Editing a minibinder against the methylesterase CheB

The target was CheB, the chemotaxis response regulator protein-glutamate methylesterase, from the Bacteroidota/Chlorobiota group. The sequence used may represent just one domain of the protein.

Target sequence: MEKLNILVVDDSQSFREIITEFLKEQNEVGEVLTAKSGNEAIELLKKFLPNVILMDIVMPGLNGFETSEIIRKEHPLIPIIVLSGNEITDADEMVKKLNLNGYISKLNIMRELMPMIFKSIRKN

The starting design was a minibinder of 83 residues: GALEEAREFKGFIERVLAKARLPPDAMETPFHILREMAYAFFSLVAADSPTGRLSPEVLAVKNETLAAIDRHQREHRARVAAQ

Backbone model:
């Protein structure tokens, strides 16, 4: 039974806990680690290689696109799915520019997150 | 269908609310997030329907979900006020 290990990067403690609860309820999911910042995510990736990264865009310091760009250079094969709090007009362009694996609204994780994860992994 | 999906969503919200240690903070951020998620979820369910509206049964589940969030927020406020 192959389980998906997931890294969630988001500066909101409340959201990290909600999405972790959701992910842990999914039979396909193994370990869920969280990072509260881009820098913490980069450090965790030295020790933990997830099957997919869920990346919040708006974070203090290193934002999600900047973090994704750094991660993509060192881990080009790990899918990165962007989590957005609002529809951003530049999100589609940045996802394409950085060759990221898609984006979804943080409010729609129940319906949209697992299908997007499965899509990103099947393409790999 | 839609009713089963709505009940599953309500169940998830209730399990999150039932955790003993949602982070207590003065801004009540967890309850705001859960409420926004509920509005988004039921908006999508309505948009998927043939009429663009929630059935009476799904609407009842929406109202029960929002009421659960409101009740837990009030209980949290009471616990914080008591110490």
């Amino acid at each position: 039974m192959e389980k998906l290990n997931i890294l969630v990067v988001d500066d909101s403690q409340s959201f990290r806990e909600i999405i972790t609860e959701f992910l842990k309820e999914q039979n396909e999911v193994g370990e869920v680690l969280t990072a509260k910042s881009g820098n913490e995510a980069i450090e965790l990736l030295k020790k933990f290689l997830p099957n997919v990264i869920l990346m919040d865009i708006v974070m203090p310091g290193l934002n999600g696109f900047e973090t994704s760009e750094i991660i993509r250079k060192e881990h080009p094969l790990i899918p990165i799915i962007v989590l957005s709090g609002n529809e951003i007009t530049d999100a589609d362009e940045m996802v394409k520019k950085l060759n990221l694996n898609g984006y979804i609204s943080k409010l729609n994780i129940m319906r949209e997150l697992m299908p997007m994860i499965f899509k990103s992994i099947r393409k790999n | 269908g839609a009713l089963e999906e709505a009940r599953e969503f309500k169940g998830f919200i209730e399990r999150v609310l039932a955790k003993a240690r949602l982070p207590p903070d003065a801004m009540e951020t967890p309850f705001h997030i859960l409420r926004e998620m509920a509005y988004a979820f039921f908006s999508l369910v309505a948009a998927d329907s043939p009429t663009g509206r929630l059935s009476p049964e799904v609407l009842a589940v929406k109202n029960e979900t929002l009421a659960a969030i409101d009740r837990h927020q009030r209980e949290h406020r009471a616990r914080v006020a008591a110490q």

The site on the target had two parts. One ran from the loop residue S12 along a helix bearing Q13, S14, F15, E17, I18, E21, F22 and E25. The other comprised the loop residues K106, L107 and N108 and the helical residues I109 to E112. The binder faced this surface with its first two helices and the loop between them.

All structures and outcomes described here were computed, and none was measured in an experiment. Each mutant was made from the best design so far, called the baseline, and compared with it.

1. The first mutant combined L34N and L44F in the binder's second helix, and the modelled interface deteriorated sharply. L34 had rested against the target's I18, which the asparagine scarcely reached. F44 kept the leucine's contact with the target's R111 and added N108, while the binder's I33 lost touch with the target's S14. Putting a polar amide beside a hydrophobic side chain was a plausible cost, although the bulky ring may also have contributed. Neither edit was kept.

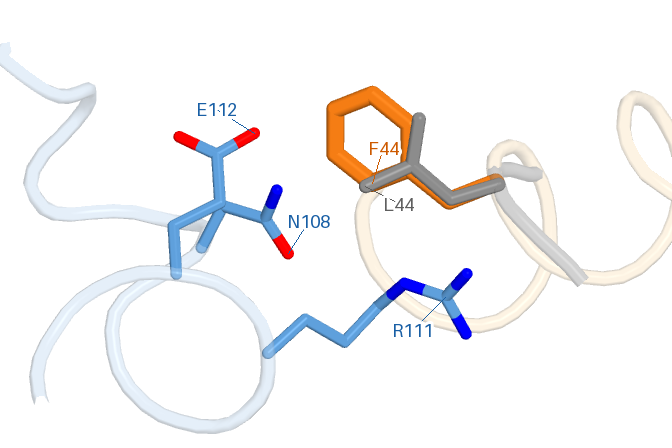
The L44F edit beside target residues N108, R111 and E112, with the old side chain in gray, the new one in orange and the target's residues in blue. Throughout, dashed lines are the polar contacts of just the one model drawn; only those that persist from model to model count as bonds in the text.

2. With D25E and M37I, both in the second helix, the modelled interface deteriorated. Binder position 25 made no lasting contact with either acid. M37, however, had spanned the target's I18, L107 and I109, and isoleucine retained only L107. The shorter, branched side chain probably could not bridge the two parts of the site as flexible methionine did. The baseline stood.

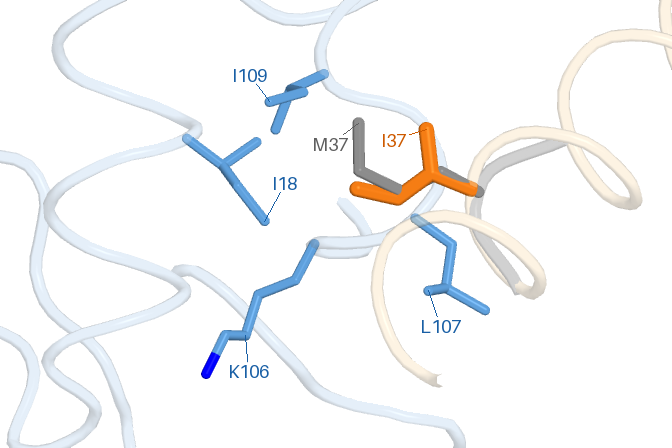
The M37I edit with target residues I18, K106, L107 and I109.

3. P23R, in the binder's connecting loop, improved the modelled interface. Proline had lain against the target's Q13 and E17. Arginine gave up Q13 but stayed against E17 and formed a salt bridge with it. The binder's E28 also gained hydrogen bonds to the target's S12 and the backbone of Q13. The benefit may therefore have come from both the charge pairing and a resettling of nearby residues, despite the binder's P30 losing contact with the target's S14. This mutant became the baseline.

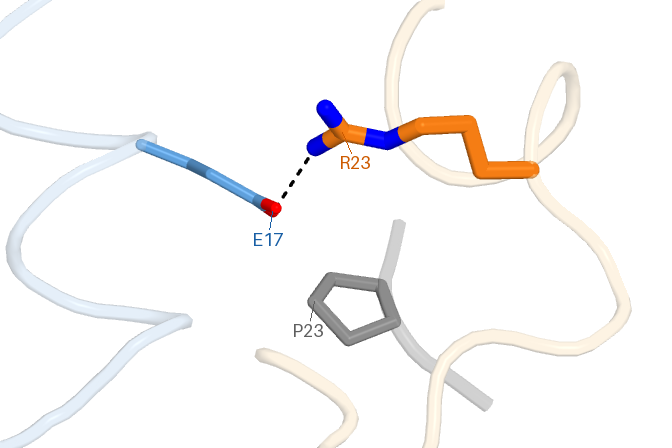
The P23R edit near the target's E17, with the old binder laid onto the new pose.

4. Reversing a charge in the second helix with E28K made the modelled interface deteriorate. The glutamate had hydrogen-bonded to the target's S12 and to the backbone of Q13 and S14. Lysine was left with a bond to S14 through its own backbone. The first turn of a helix exposes backbone NH groups, which suit an acceptor such as a carboxylate, and lysine's amine presumably could not fill that role. The edit was dropped.

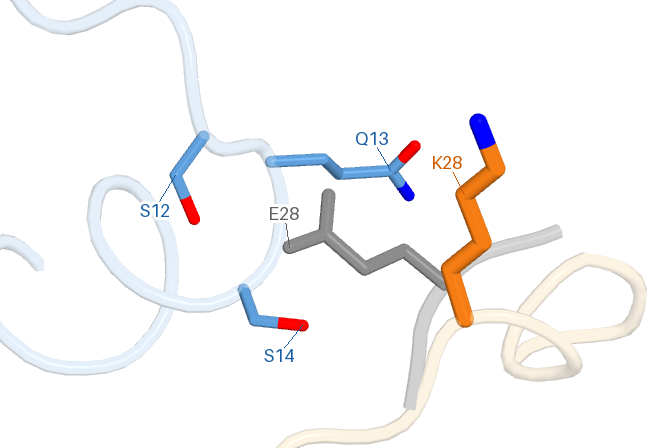
The E28K edit with target residues S12, Q13 and S14.

5. F12L, in the first helix, caused a large deterioration of the modelled interface. The binder's phenylalanine had covered the target's I18, E21, F22 and M110, whereas leucine reached only F22 and M110. The binder's V16 and P30 picked up contacts with the target's I18 and S14 respectively, but its E28 lost the bonds to S12 and Q13. Hydrophobicity alone seemed insufficient at this position, where the broad ring probably filled space that leucine could not. F12 was retained.

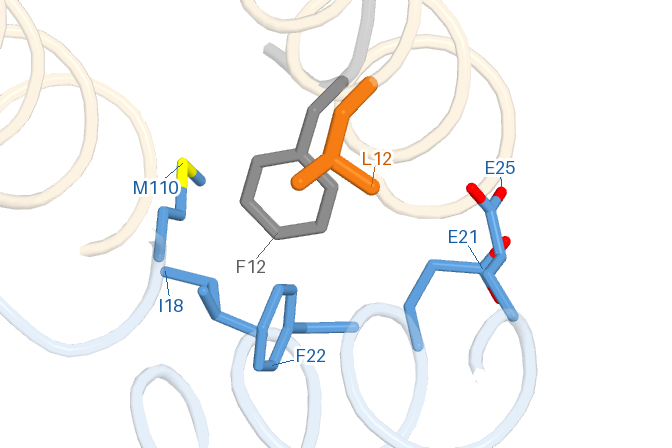
The F12L edit among target residues I18, E21, F22, E25 and M110.

6. The next mutant carried T29E and A40S in the second helix, and the modelled interface improved. T29 had bonded to the target's S14 through its backbone. E29 hydrogen-bonded to both S12 and S14, while its binder neighbor E28 let go of S12 and Q13. S40 preserved alanine's contact with the target's L107 and added a hydrogen bond to N108, and the binder's P30 returned to S14. Each edit supplied a suitable partner for a polar target residue, so the credit could not be divided. Both entered the baseline.

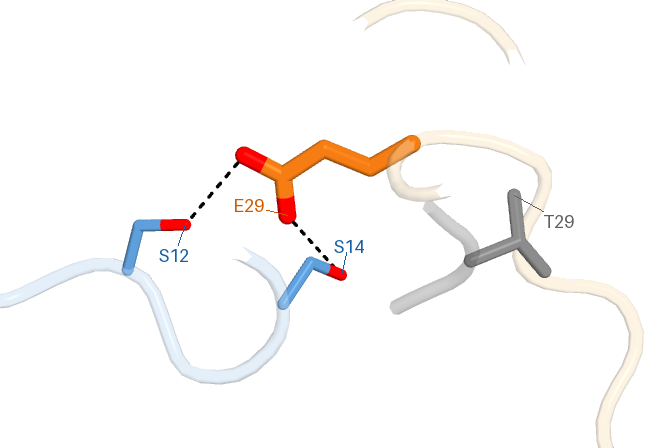
The T29E edit with the target's S12 and S14.

7. L44Q on its own left the modelled interface essentially unchanged. Like leucine, glutamine lay along the target's R111, and it added a hydrogen bond to E112. An exposed hydrogen bond often gains little because it replaces bonds to water, which may explain the result. The baseline kept leucine.

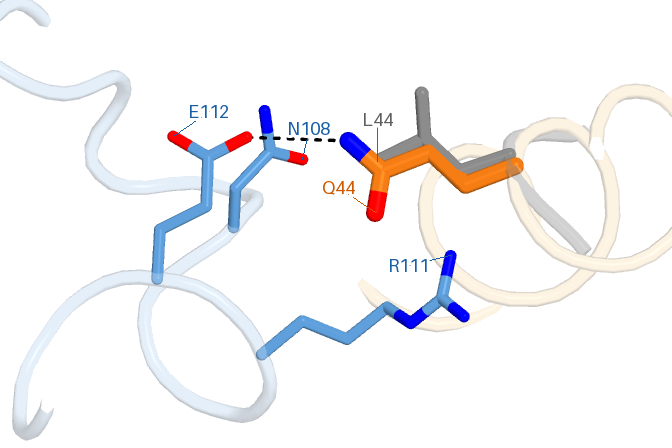
The L44Q edit with target residues N108, R111 and E112.

8. Pairing M27N with L34V in the second helix made no appreciable difference to the modelled interface. Asparagine formed a hydrogen bond to the target's S14, which methionine had only grazed. Valine largely withdrew from the target's I18, while the binder's V16 shifted its contact from E21 to I18. These gains and losses may have cancelled, or each may have mattered little. Neither edit was carried forward.

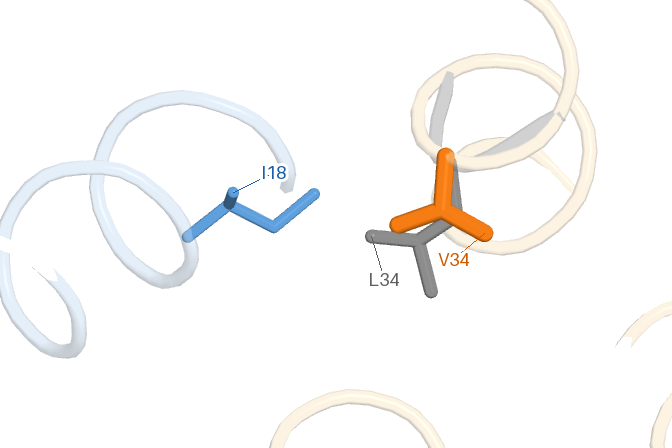
The L34V edit beside the target's I18.

9. F9Y in the first helix and I33T in the second brought a steep deterioration in the modelled interface. Tyrosine met the target's M110 just as phenylalanine had. I33 had fitted against the target's S14, F15 and I18, but threonine held only I18, and the binder's E36 lost contact with L107. The contacts pointed to the smaller, more polar threonine as the likelier cause, though a cost from tyrosine's hydroxyl could not be excluded. The mutant was discarded.

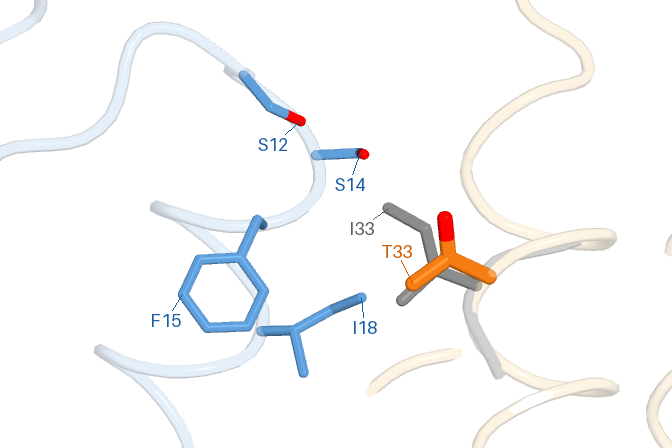
The I33T edit with target residues S12, S14, F15 and I18.

10. When E5P and E8P were placed in the first helix, the modelled interface deteriorated. The binder's E5 had formed a salt bridge with the target's R111, and proline made no stable contact in its place. Position 8 merely brushed the target's M110 before and after. Besides removing the charge pair, the prolines may have disturbed the helix, since proline lacks the backbone NH needed for helical hydrogen bonding. Both glutamates stayed.

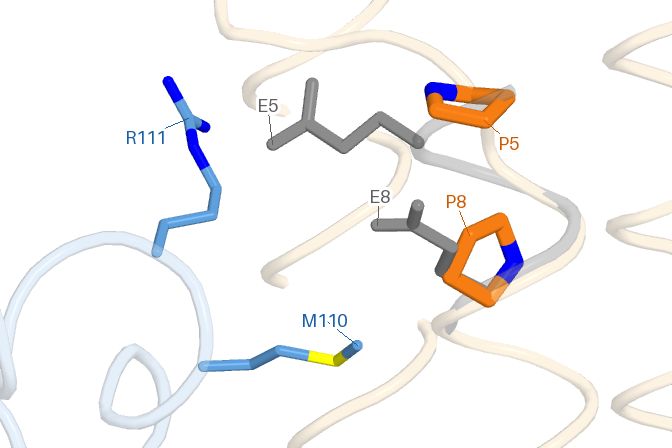
The E5P and E8P edits near the target's M110 and R111.

11. The mutant with R23I in the loop and E29I in the second helix showed a severe deterioration of the modelled interface. I23 hardly met the target's E17, arginine's former salt-bridge partner, and I29 made none of glutamate's contacts with S12 and S14. The binder's I33 also came away from the target's S14 and F15, while its E28 gained a backbone bond to S14. Isoleucine side chains can neither pair with charges nor form hydrogen bonds, which probably made them poor replacements at this polar end of the site. The baseline was unaltered.

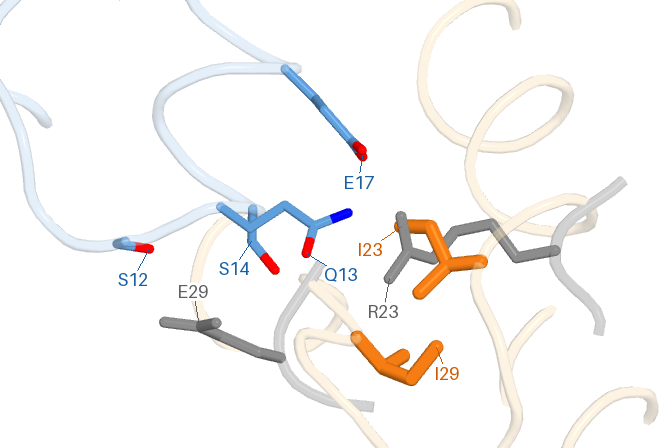
The E29I and R23I edits with target residues S12, Q13, S14 and E17.

12. E29Y and L44D together made the modelled interface deteriorate. Tyrosine lost the hydrogen bonds to the target's S12 and S14 and only skimmed S14. The binder's I33 again parted from S14 and F15, although its F41 gained contact with the target's M110. D44 remained against the target's R111 but brought a negative charge close to E112. That repulsion may have contributed, but the repeated loosening of I33 suggested that E29 helped seat this part of the helix. Neither edit was adopted.

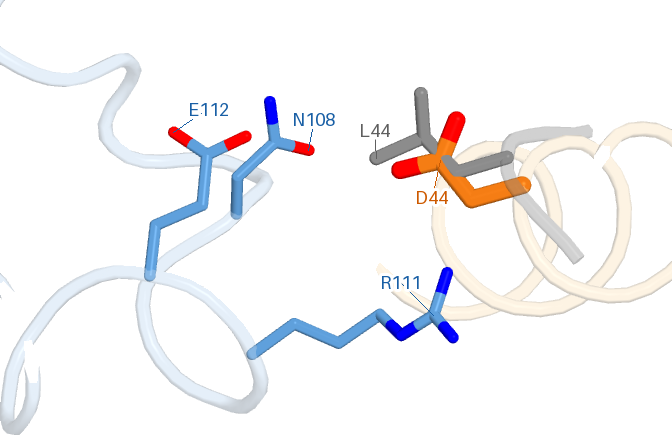
The L44D edit with target residues N108, R111 and E112.

13. After E29Q and M37R, the modelled interface deteriorated greatly. The mutant could not be placed on the target with confidence, so no new contacts could be read. In the baseline, E29 had bonded to the target's S12 and S14, and M37 had sat among I18, L107 and I109. Burying a charged arginine among those hydrophobic residues would be expected to be costly, and neutralizing the glutamate may have added to the loss. The mutant was set aside.

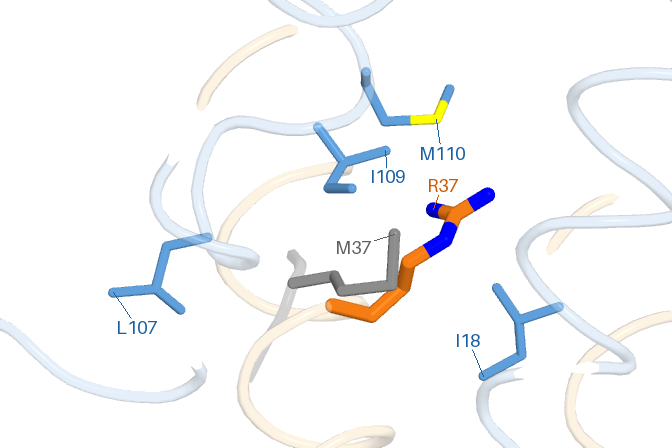
The M37R edit with target residues I18, L107, I109 and M110.

14. L34A with V45L, both in the second helix, led to a deterioration of the modelled interface. Alanine lost leucine's contact with the target's I18, although the binder's V16 moved against that residue. Position 45 stayed at the fringe of the target's R111. Taken with the asparagine and valine mutants, this suggested that position 34 needed some hydrophobic bulk, though none of those edits was tested alone. The baseline held.

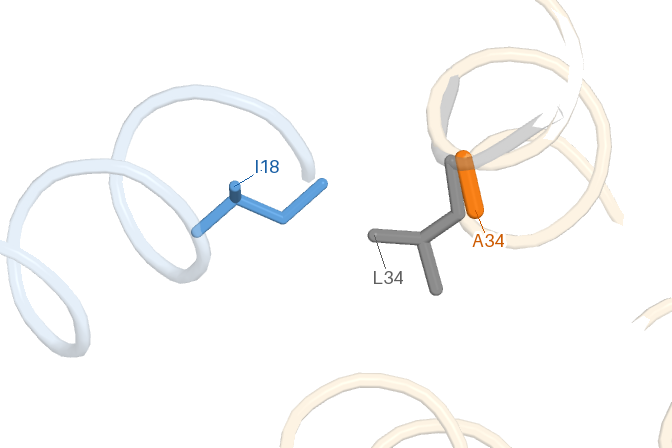
The L34A edit beside the target's I18.

15. Combining R15A in the first helix with L44Y in the second made the modelled interface deteriorate heavily. The binder's R15 had been salt-bridged to the target's E25, whereas alanine only grazed E21. Y44 touched the target's N108 as well as R111, but the binder's S40 lost its hydrogen bond to N108 and its F12 lost contact with I18. The missing charge pair and crowding by the ring were both plausible causes. Neither edit survived.

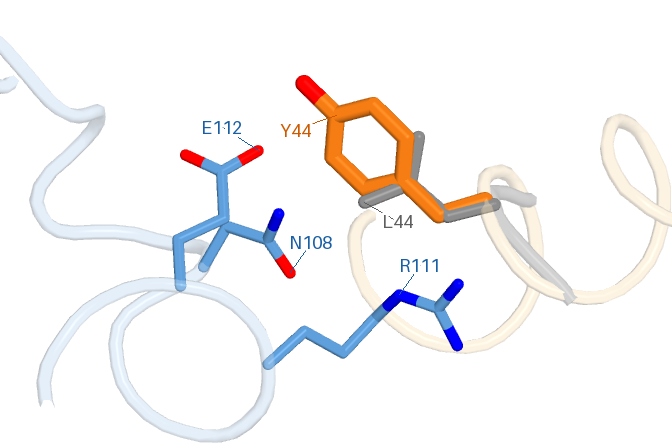
The L44Y edit with target residues N108, R111 and E112.

16. With P30L and L44Q in the second helix, the modelled interface improved. Proline had touched the target's S14, while leucine reached across to E17 and I18. In the binder's loop, A20 settled against E17 and L22 against Q13 and E17, although R23 lost its salt bridge. Q44 stayed along the target's R111 and this time hydrogen-bonded to N108. Because L44Q alone had made no difference to the same baseline, the gain probably came from the added nonpolar contact of L30, perhaps helped by the glutamine. Both edits joined the baseline.

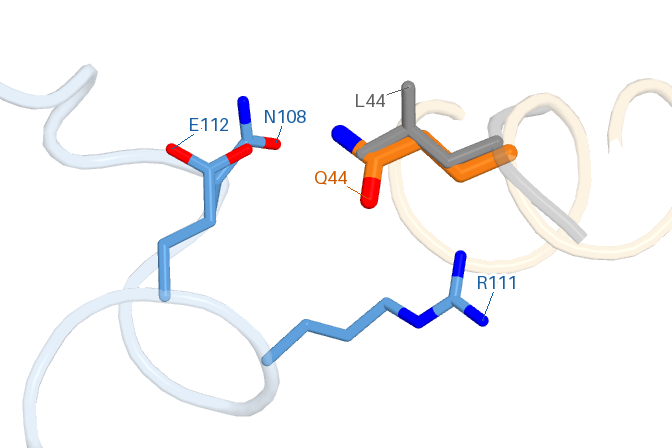
The L44Q edit with target residues N108, R111 and E112.

17. E5D in the first helix and L30D in the second produced a pronounced deterioration of the modelled interface. D5 kept glutamate's charge but lost the salt bridge with the target's R111, presumably because it was too short. D30 traded contact with the target's E17 and I18 for a hydrogen bond to S14. The binder's A20 and L22 lost their contacts, while its R23 touched E17 and its D25 bonded to Q13. A carboxylate seemed poorly suited to a position beside an acid and a hydrophobic side chain, though either edit could have been costly. Both were rejected.

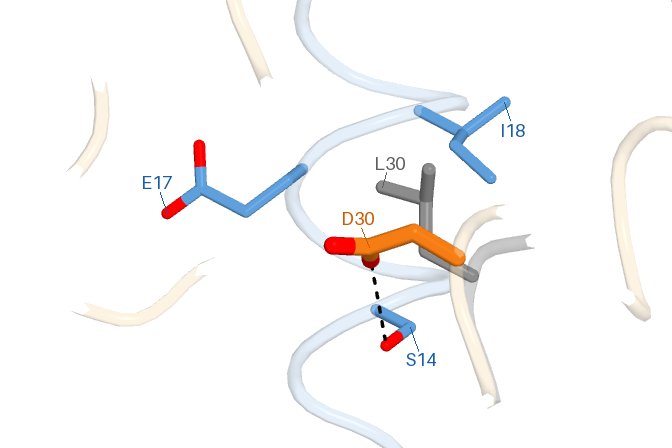
The L30D edit with target residues S14, E17 and I18.

18. Under Q44E, the modelled interface held about level. Glutamate preserved the hydrogen bond to the target's N108 and the contact with R111, and added a salt bridge to R111. It also sat near the target's negatively charged E112, so attraction and repulsion may have offset each other. The baseline kept glutamine.

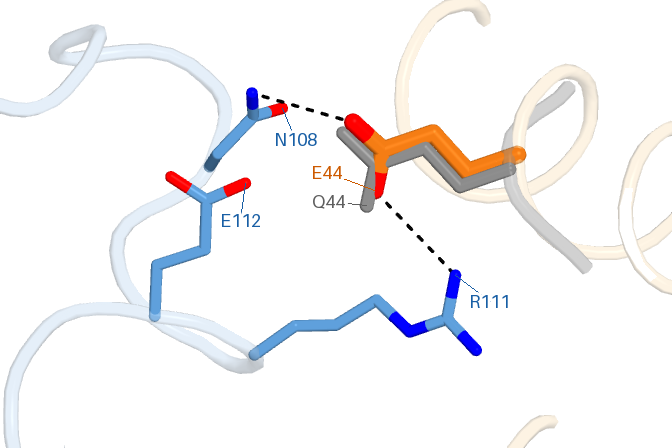
The Q44E edit with target residues N108, R111 and E112.

The best design overall was mutant 16, which carried P23R, T29E, P30L, A40S and L44Q. Its modelled interface was confidently predicted and greatly improved over that of the starting design.

Final sequence: GALEEAREFKGFIERVLAKARLRPDAMEELFHILREMAYSFFSQVAADSPTGRLSPEVLAVKNETLAAIDRHQREHRARVAAQ

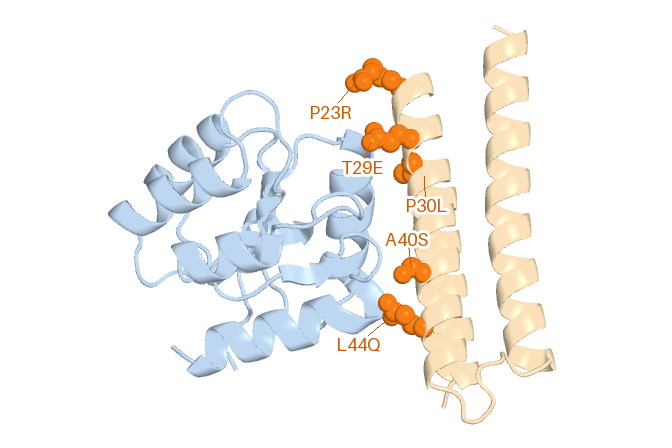
The whole final complex, with the target in pale blue, the binder in pale orange and the side chains that differ from the start as orange spheres.

For this target, the predictions favored a well-filled hydrophobic center. That meant an aromatic ring at binder position 12 against the target's I18, F22 and M110, isoleucine at 33 against F15 and I18, and a long, flexible methionine at 37 reaching I18, L107 and I109. Leucine at 30 and a nonpolar residue such as leucine at 34 completed the cover over I18. Apart from F12L, the evidence for these positions came from paired edits.

Around that center, the predictions favored matched polar groups: a glutamate at binder position 29 for the target's S12 and S14, a small hydroxyl at 40 for N108, a full-length glutamate at 5 for R111, and arginine at 15 for E25. Arginine was preferred to proline at 23, although its partner changed from E17 to a hydrogen bond with Q13 in the final design. Position 44 tolerated leucine, glutamine or glutamate, whereas both mutants with an aromatic ring there fared much worse. The changes to avoid, as modelled, were markedly shrinking the central side chains or making them polar or charged, removing the carboxylate at 29, placing lysine at 28, and putting prolines into the first helix.